The target is a HIRAN domain-containing protein from Psychroflexus.

Target sequence: MNSSCTAISPNASTMKTVTYEICDPSLFNQAASSINTKHQLHFSAALIKSDQSDYFTQHQTQPRMGSFVSLIYHNNHIKVVNETNTCLGYLPEKFLYLKDYLKLKIEFVGMITYQNNNDLMVDIMPL

Starting minibinder sequence: MDESFIEELKEELARSFRRFRRRMRYYYRKYIKKAGDEELIRRYKRIYRRWVKRFYARFKRFGMKEVAEEVEEVLEEIEELQ

Backbone model:
């Protein structure tokens, strides 16, 4: 384990440029180890509770196909949010392995590829 | 640090960008262009550029010059979408 390098504090976790300015070998090896497991980082998923989401409650409809999404880890769930951080629903529990990637500031984005009144499907990819 | 491992990671990152590019082109044809909505196209282009620029910064930081040039080509293609 190589830990002698100076690392930027995670306190600046919302600043995108911080993650690109520092090549901390410890964080890089940790992310690389997660990538070397056979986790799917490109996938499609049906959302959980999309008919109970903040978005659905506010609009009484699901967002349009082609709408953009991103992932946020919160309270042991992976939330799917739109451009204004409004919750659209959650990923199934089988995708909780993504929490380690999100904690390492690896961003996941995607698009709504199917919708009806009760259901949303998204296609997710890492940035 | 093991150079073989780092090169494998770089290759995976490059493959991820190329898959991302293919998926974004597919989604443009299937969902964005078909809607015939100029505002939706402008939003798609803005967001696609934003996401591509994040790849670009990452590839330049890791010295992935061939892929970074690929990204520049994609940015030009985005500007030409109708």
């Amino acid at each position: 384990m190589n830990s002698s390098c100076t690392a930027i504090s995670p306190n600046a976790s919302t600043m995108k440029t911080v993650t690109y300015e520092i090549c901390d070998p410890s964080l890089f090896n940790q992310a690389a180890s997660s990538i070397n497991t056979k986790h799917q980082l490109h996938f499609s998923a049906a959302l959980i509770k999309s008919d109970q989401s903040d978005y659905f409650t506010q609009h009484q409809t699901q967002p349009r196909m082609g709408s953009f999404v991103s992932l946020i880890y919160h309270n042991n769930h992976i939330k799917v949010v739109n451009e204004t951080n409004t919750c659209l629903g959650y990923l199934p529990e089988k995708f909780l392995y993504l929490k380690d990637y999100l904690k390492l500031k690896i961003e996941f984005v995607g698009m709504i590829t199917y919708q009806n009144n009760n259901d949303l499907m998204v296609d997710i990819m890492p940035l | 640090m093991d150079e073989s491992f780092i090169e494998e990671l770089k290759e995976e990152l490059a493959r991820s960008f190329r898959r991302f590019r293919r998926r974004m082109r597919y989604y443009y044809r299937k969902y964005i262009k078909k809607a015939g909505d100029e505002e939706l196209i402008r939003r798609y282009k803005r967001i696609y550029r934003r996401w591509v620029k994040r790849f670009y910064a990452r590839f330049k930081r890791f010295g992935m010059k061939e892929v970074a040039e690929e990204v520049e080509e994609v940015l030009e293609e985005i500007e030409e979408l109708q």

All structures and effects described here come from computational predictions assessed at the binding interface, not from measurements.

## Design 1: L9I, R15K, F20L

In the starting binder, L9 rests against target F28 and I35, F20 lies on target M125, and R15 has no stable partner. Together, L9I, R15K and F20L are predicted to strengthen binding, and this design becomes the reference, the best so far, on which the next mutations are made.

The binder shifts: I9 meets target T19 and Y20, L20 keeps target M125, and K15 stays free. Binder E8 gains a salt bridge to target K16, while binder Y44 loses target M111. The new seating may explain the gain, but no single mutation can be credited.

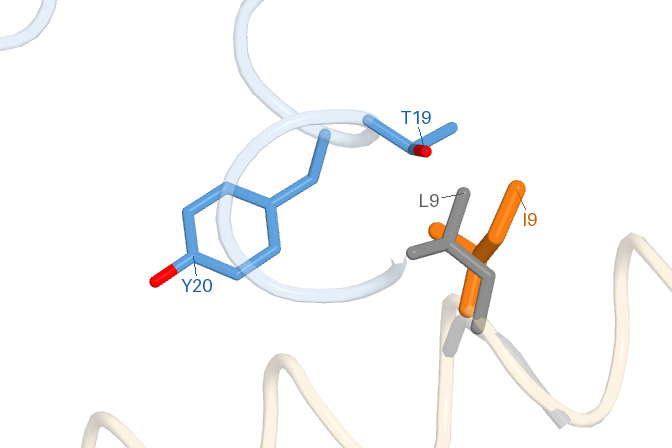
L9I near target T19 and Y20, with the old binder laid onto the new pose, the old side chain gray, the new one orange and target residues blue. These views use one predicted model apiece and draw its polar contacts as dashes; only those that persist from model to model count as bonds in the text.

## Design 2: W51H

W51H replaces a tryptophan in the second helix that spans target F68, V109, M125 and L127. The model predicts much stronger binding, and this becomes the reference.

The binder adopts a different pose, with H51 touching only target F68 and V109. The smaller ring may let the helices settle in a way the bulky indole prevented.

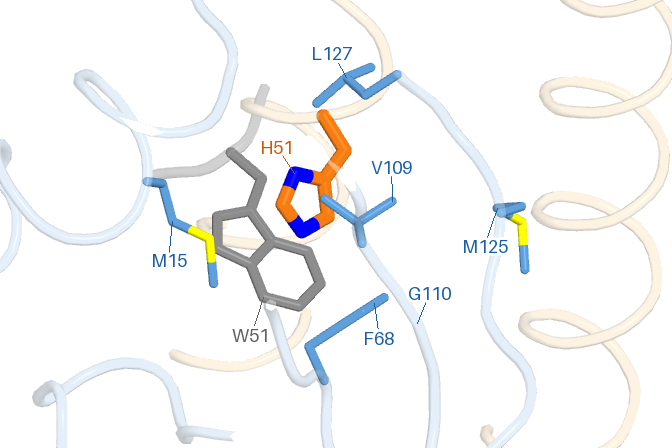
W51H with target F68, V109, M125 and L127.

## Design 3: I6L, Y44F

Binder I6 makes no lasting contact, whereas Y44 lies against target G66 and F68 and hydrogen-bonds to the G66 backbone. I6L with Y44F is predicted to weaken binding greatly, so the reference stands.

No reliable complex emerges. Phenylalanine lacks the hydroxyl for that hydrogen bond, a plausible cause, though I6L may contribute.

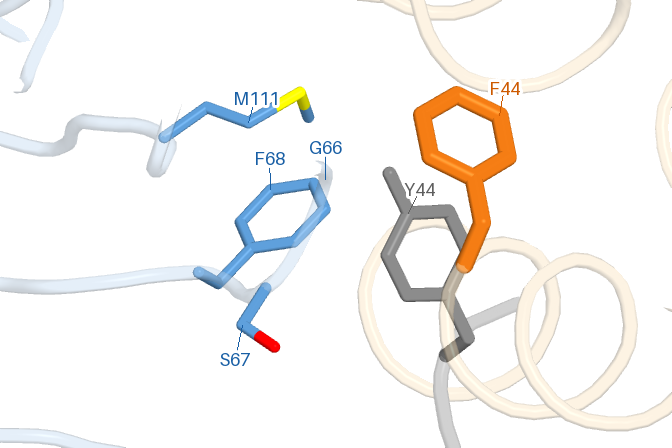
Y44F with target G66, S67, F68 and M111.

## Design 4: Y31W, R46F, R50V

Y31W enlarges a residue touching target M65, while R46F and R50V replace arginines without steady partners. Predicted binding weakens sharply, and none is kept.

W31 adds target T113, and the shifted binder brings its M24 onto target F68 and M111. However, binder S16 and R19 leave target M125, and R19 loses its salt bridge to target D123. The trade appears unfavorable.

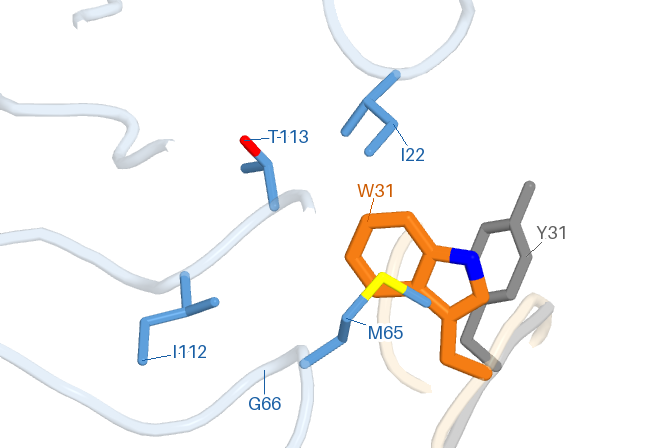
Y31W near target M65 and T113, with the old binder laid onto the new pose.

## Design 5: K15M, R50V, R58I

Binder K15 grazes target H42, R50 is free, and R58 lies against target L127 and hydrogen-bonds to its backbone. K15M, R50V and R58I are predicted to weaken binding severely and are dropped.

The binder's placement becomes uncertain. Isoleucine's side chain cannot donate a hydrogen bond, which may matter, but its effect is not isolated.

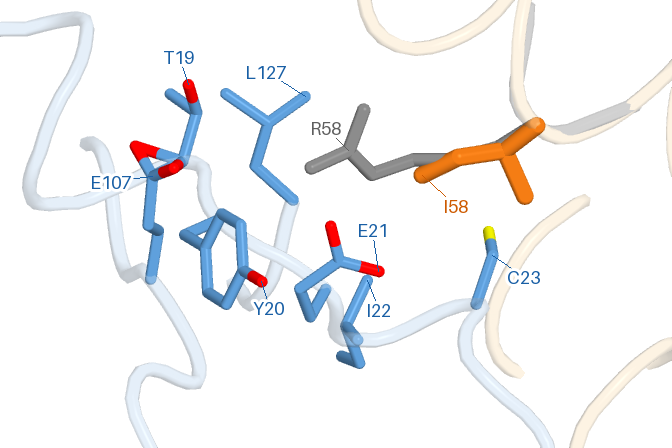
R58I near target E107 and L127, with the variant laid onto the earlier pose.

## Design 6: E12R, A35L, H51F

Binder E12 hydrogen-bonds to target H42, including through backbone, A35 brushes target R64, and H51 touches target F68 and V109. With E12R, A35L and H51F, binding is expected to be far weaker, and the reference stays.

The model finds no dependable arrangement. Reversing the charge beside target H42 could be responsible, as could losing the polar ring at binder position 51.

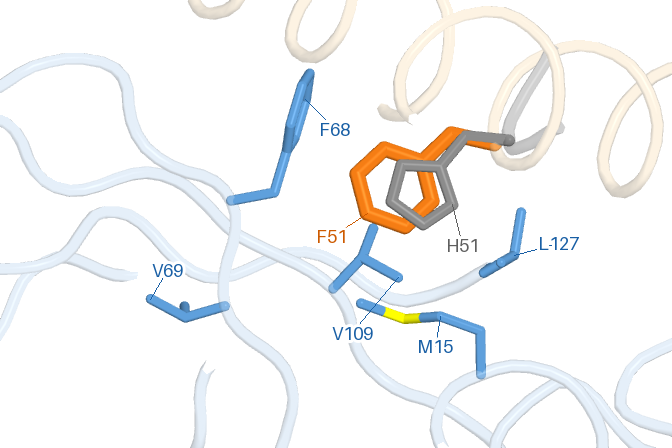
H51F near target F68 and V109, with the variant laid onto the earlier pose.

## Design 7: F55W

Binder F55 sits against L127, the target's last residue. F55W alone is predicted to weaken binding substantially and is discarded.

The complex is no longer modelled with confidence. Both side chains are aromatic, so the indole's size or shape probably fits this site poorly.

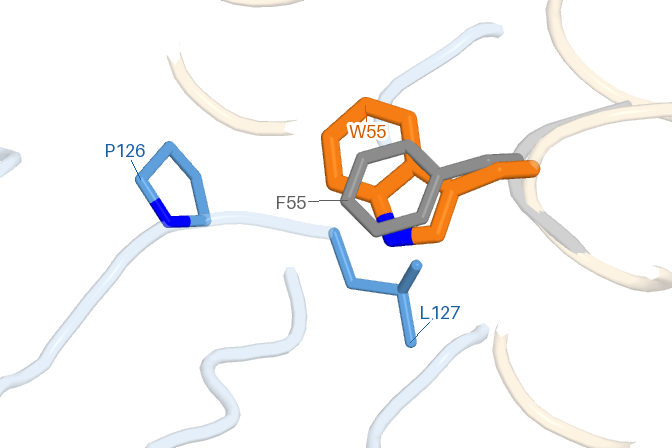
F55W near target P126 and L127, with the variant laid onto the earlier pose.

## Design 8: L13R, R23G, R42L

Binder L13 just reaches target L127, R23 touches target M111 and forms a salt bridge with D123, and R42 has no steady partner. L13R, R23G and R42L greatly weaken predicted binding and are not retained.

No convincing pose remains. Arginine brings charge to a nonpolar spot, while glycine removes a side chain and tends to destabilize helices; either could hurt.

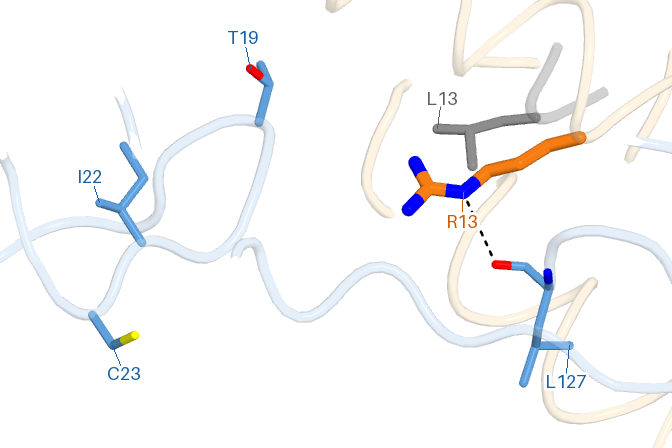
L13R with target T19, I22, C23 and L127.

## Design 9: S16A, H51Y

Binder S16 nestles among target H42, M125 and P126, hydrogen-bonding to the P126 backbone, and H51 meets target F68 and V109. The prediction for S16A with H51Y is much weaker binding, leaving the reference in place.

The binder cannot be placed reliably. Alanine lacks serine's hydroxyl, and tyrosine restores bulk where a smaller ring helped, so both are suspects.

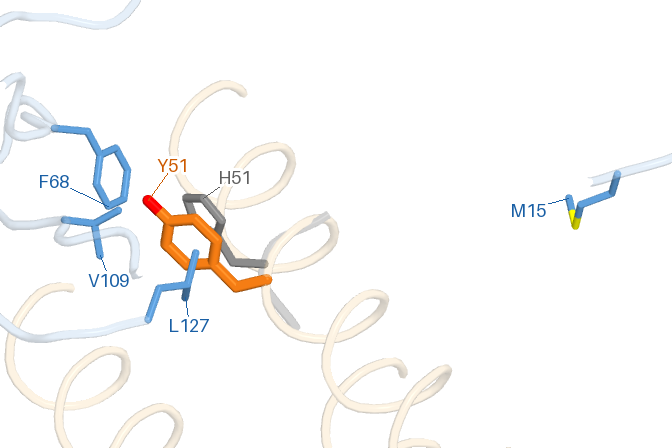
H51Y with target F68, V109 and L127.

## Design 10: E12D

E12D shortens the glutamate that hydrogen-bonds to target H42. This single mutation is predicted to weaken binding drastically and is left behind.

No trustworthy pose is found. Because the charge is unchanged, glutamate's reach probably matters, although aspartate also suits helices less well.

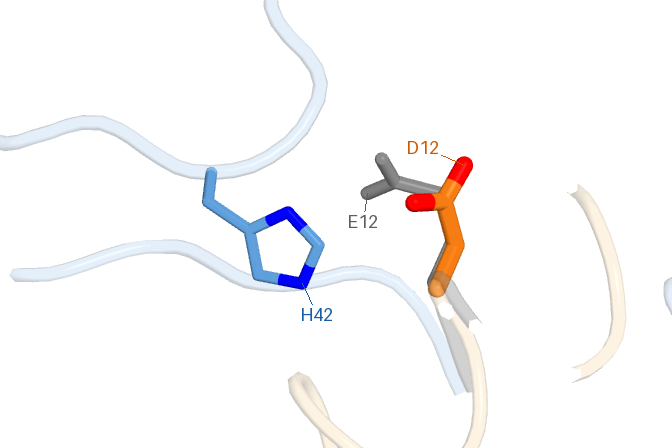
E12D near target H42, with the variant laid onto the earlier pose.

## Design 11: S16Y, E39Y, F55W

Binder S16 contacts target H42, M125 and P126, E39 is free, and F55 touches target L127. Combining S16Y, E39Y and F55W is expected to weaken binding greatly, so the reference holds.

The docking is uncertain. F55W did this by itself, so little can be learned about the tyrosines, although one might crowd the small serine's site.

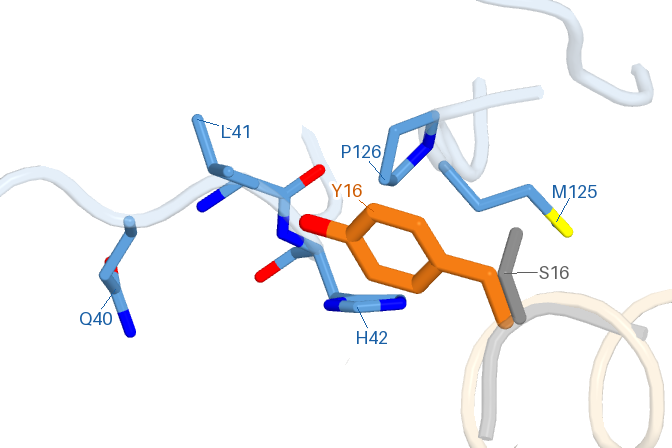
S16Y near target H42, M125 and P126, with the variant laid onto the earlier pose.

## Design 12: E12R, Y31N

E12R changes the binder's partner for target H42, and Y31N removes the ring resting on target M65. Modelled binding weakens steeply, and neither is carried forward.

The model settles on no clear complex. As with aspartate, disturbing the hydrogen bonding to target H42 is a likely reason, but Y31N may share the blame.

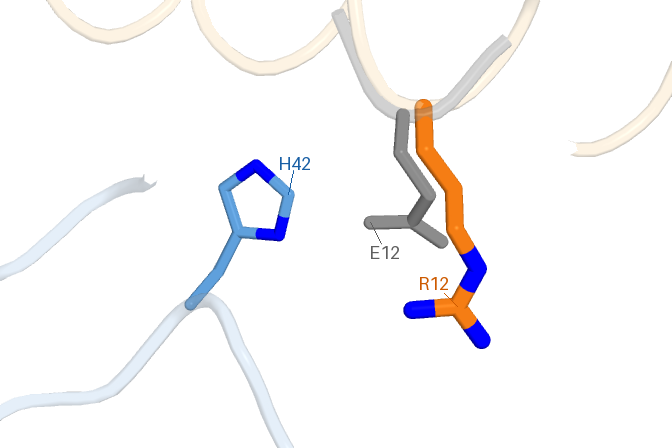
E12R near target H42, with the variant laid onto the earlier pose.

## Design 13: E8W, R58K

In the reference, E8 has no steady target contact, and R58 touches target L127 and hydrogen-bonds to its backbone. E8W with R58K is predicted to strengthen binding, making this the new reference.

W8 lies against target L41 and Y101, while K58 preserves arginine's contacts. With a shift in position, binder I9 reaches target I106 and binder L13 reaches target P126, though binder Y27 loses a hydrogen bond to the target T113 backbone. Added nonpolar contact plausibly explains the gain, but the mutations are not tested separately.

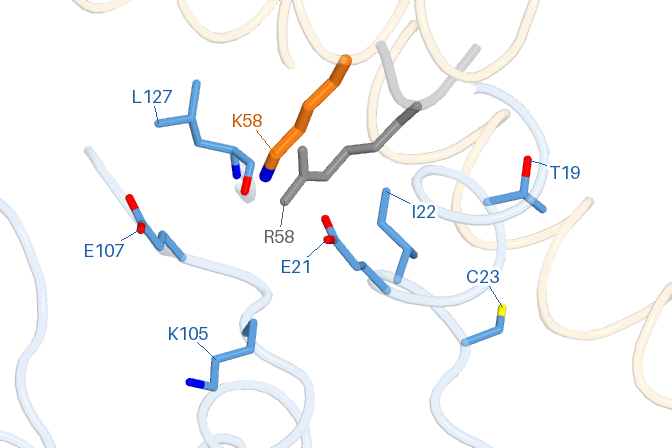
R58K with target K105, E107 and L127.

## Design 14: Y27F, F55W, F62L

Binder Y27 covers target M65, G66, M111 and T113, F55 meets target L127, and F62 has no lasting partner. Y27F, F55W and F62L give far weaker predicted binding and are set aside.

No well-defined pose results. F55W, already costly alone, could account for this, leaving the value of the Y27 hydroxyl unknown.

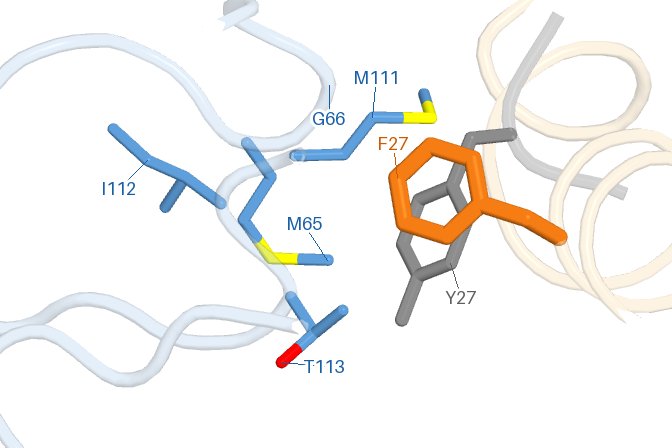
Y27F with target M65, G66, M111 and T113.

## Design 15: W8F, R19K, R23L

Binder W8 touches target L41 and Y101. Binder R19 and R23 form salt bridges with target D123 and rest on M125 and M111, respectively. W8F, R19K and R23L are predicted to leave binding about the same, so the reference is retained.

The binder moves somewhat, bringing its K15 onto target H42. F8 meets target T37 and L41, K19 keeps arginine's contacts, and L23 lies against target M111 and D123. Similar coverage and a surviving salt bridge probably suffice.

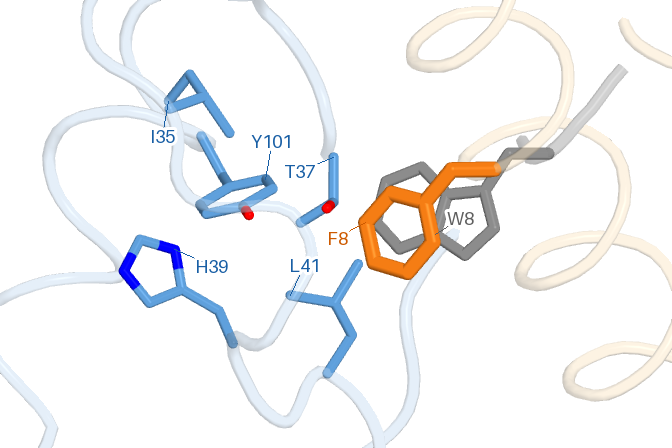
W8F with target T37, L41 and Y101.

## Design 16: R23L

R23L alone replaces the arginine that touches target M111 and pairs with target D123. Predicted binding is essentially unchanged, and the mutation is not adopted.

L23 contacts both residues without a salt bridge. That charge pair seems dispensable, perhaps because binder R19 also partners target D123.

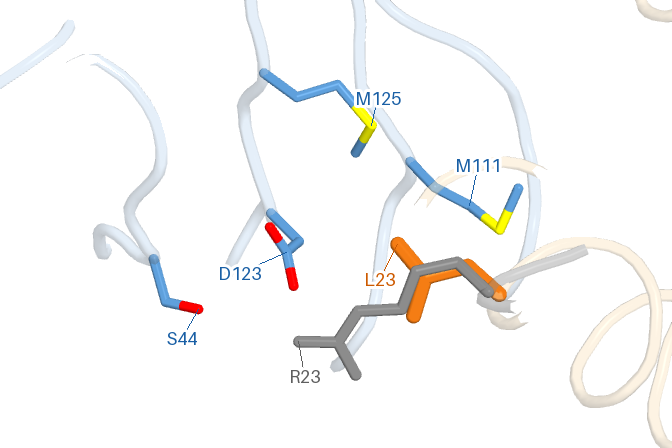
R23L with target M111, D123 and M125.

## Design 17: Y31W, I47Y, K58Q

Binder Y31 touches target M65, I47 meets target F68 and E83, and K58 hydrogen-bonds to the target L127 backbone. Y31W, I47Y and K58Q are predicted to weaken binding considerably and are rejected.

In a different pose, W31 meets target M111 and T113, Y47 meets target F68 and V109, and Q58 leaves target L127 for Y20. The larger rings or the lost charge may displace the binder.

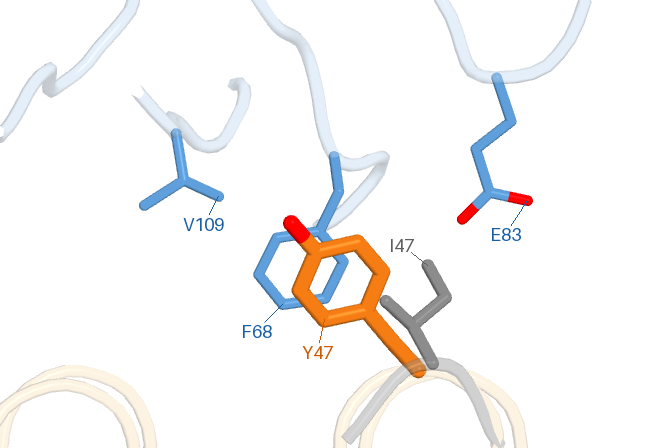
I47Y near target F68, E83 and V109, with the old binder laid onto the new pose.

## Design 18: R29E

R29E reverses the charge of a binder residue with no steady target contact. The model predicts little change in binding, and the reference stays.

E29 also has no partner, so its charge likely matters little to the interface.

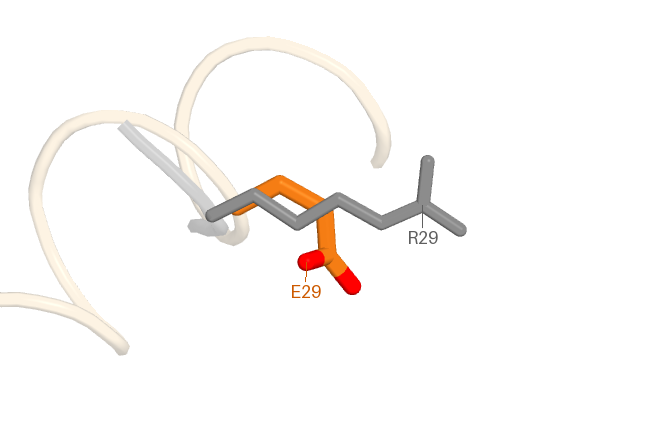
R29E, with no target residue close enough to be drawn.

## Design 19: E12N, Y31T, A35L

Binder E12 touches target L41 and hydrogen-bonds to H42, Y31 rests on target M65, and A35 skims target R64. E12N, Y31T and A35L are expected to weaken binding greatly and are not kept.

The binder docks differently: N12 has no stable contact, T31 meets target M111, and L35 takes over target M65. Losing the link to target H42 fits the other results at binder position 12, though it is not isolated here.

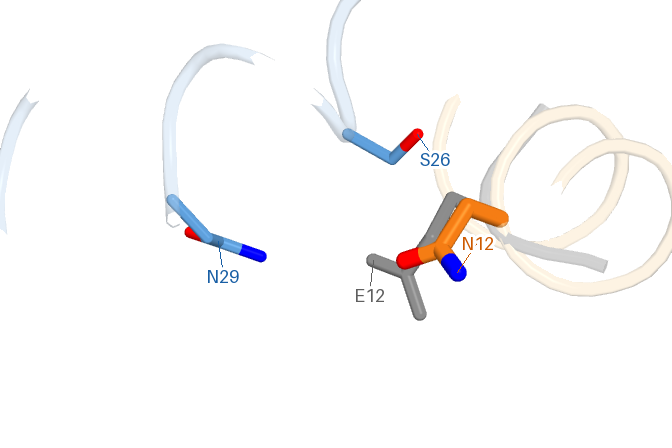
E12N near target S26 and N29, with the old binder laid onto the new pose.

## What the target wants

Design 13 is the best overall, carrying E8W, L9I, R15K, F20L, W51H and R58K. Its interface is modelled with confidence, and it is predicted to bind far more strongly than the starting binder.

Final sequence: MDESFIEWIKEELAKSFRRLRRRMRYYYRKYIKKAGDEELIRRYKRIYRRHVKRFYAKFKRFGMKEVAEEVEEVLEEIEELQ

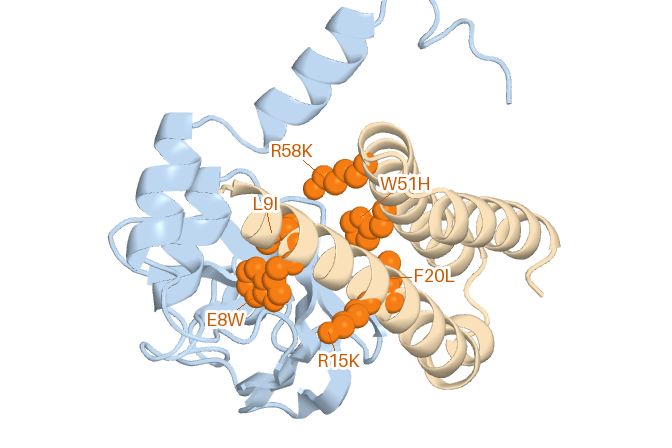
The whole final complex, with the target pale blue, the binder pale orange and side chains that differ from the start as orange spheres.

Single mutations give the clearest guidance. The predictions favor glutamate over aspartate at binder position 12, facing target H42; histidine over tryptophan at 51, against target F68 and V109; and phenylalanine over tryptophan at 55, against target L127. Binder position 23 accepts arginine or leucine, and 29 accepts either charge.

Less directly, they favor an aromatic residue at binder position 8 beside target L41, nonpolar residues at 9, 13 and 20 against target I106, P126 and M125, and a positive charge at 19 for target D123. They also favor hydrogen-bond donors for the target backbone: serine at binder position 16 for P126, tyrosine at 44 for G66, and lysine or arginine at 58 for L127. Binder Y27 and Y31 cover target M65, and binder I47 rests on target F68, though their individual contributions are untested.

The predictions argue against added bulk at binder positions 51 and 55 and against shortening E12. More tentatively, they discourage replacing binder Y31 or removing the donors that reach the target backbone.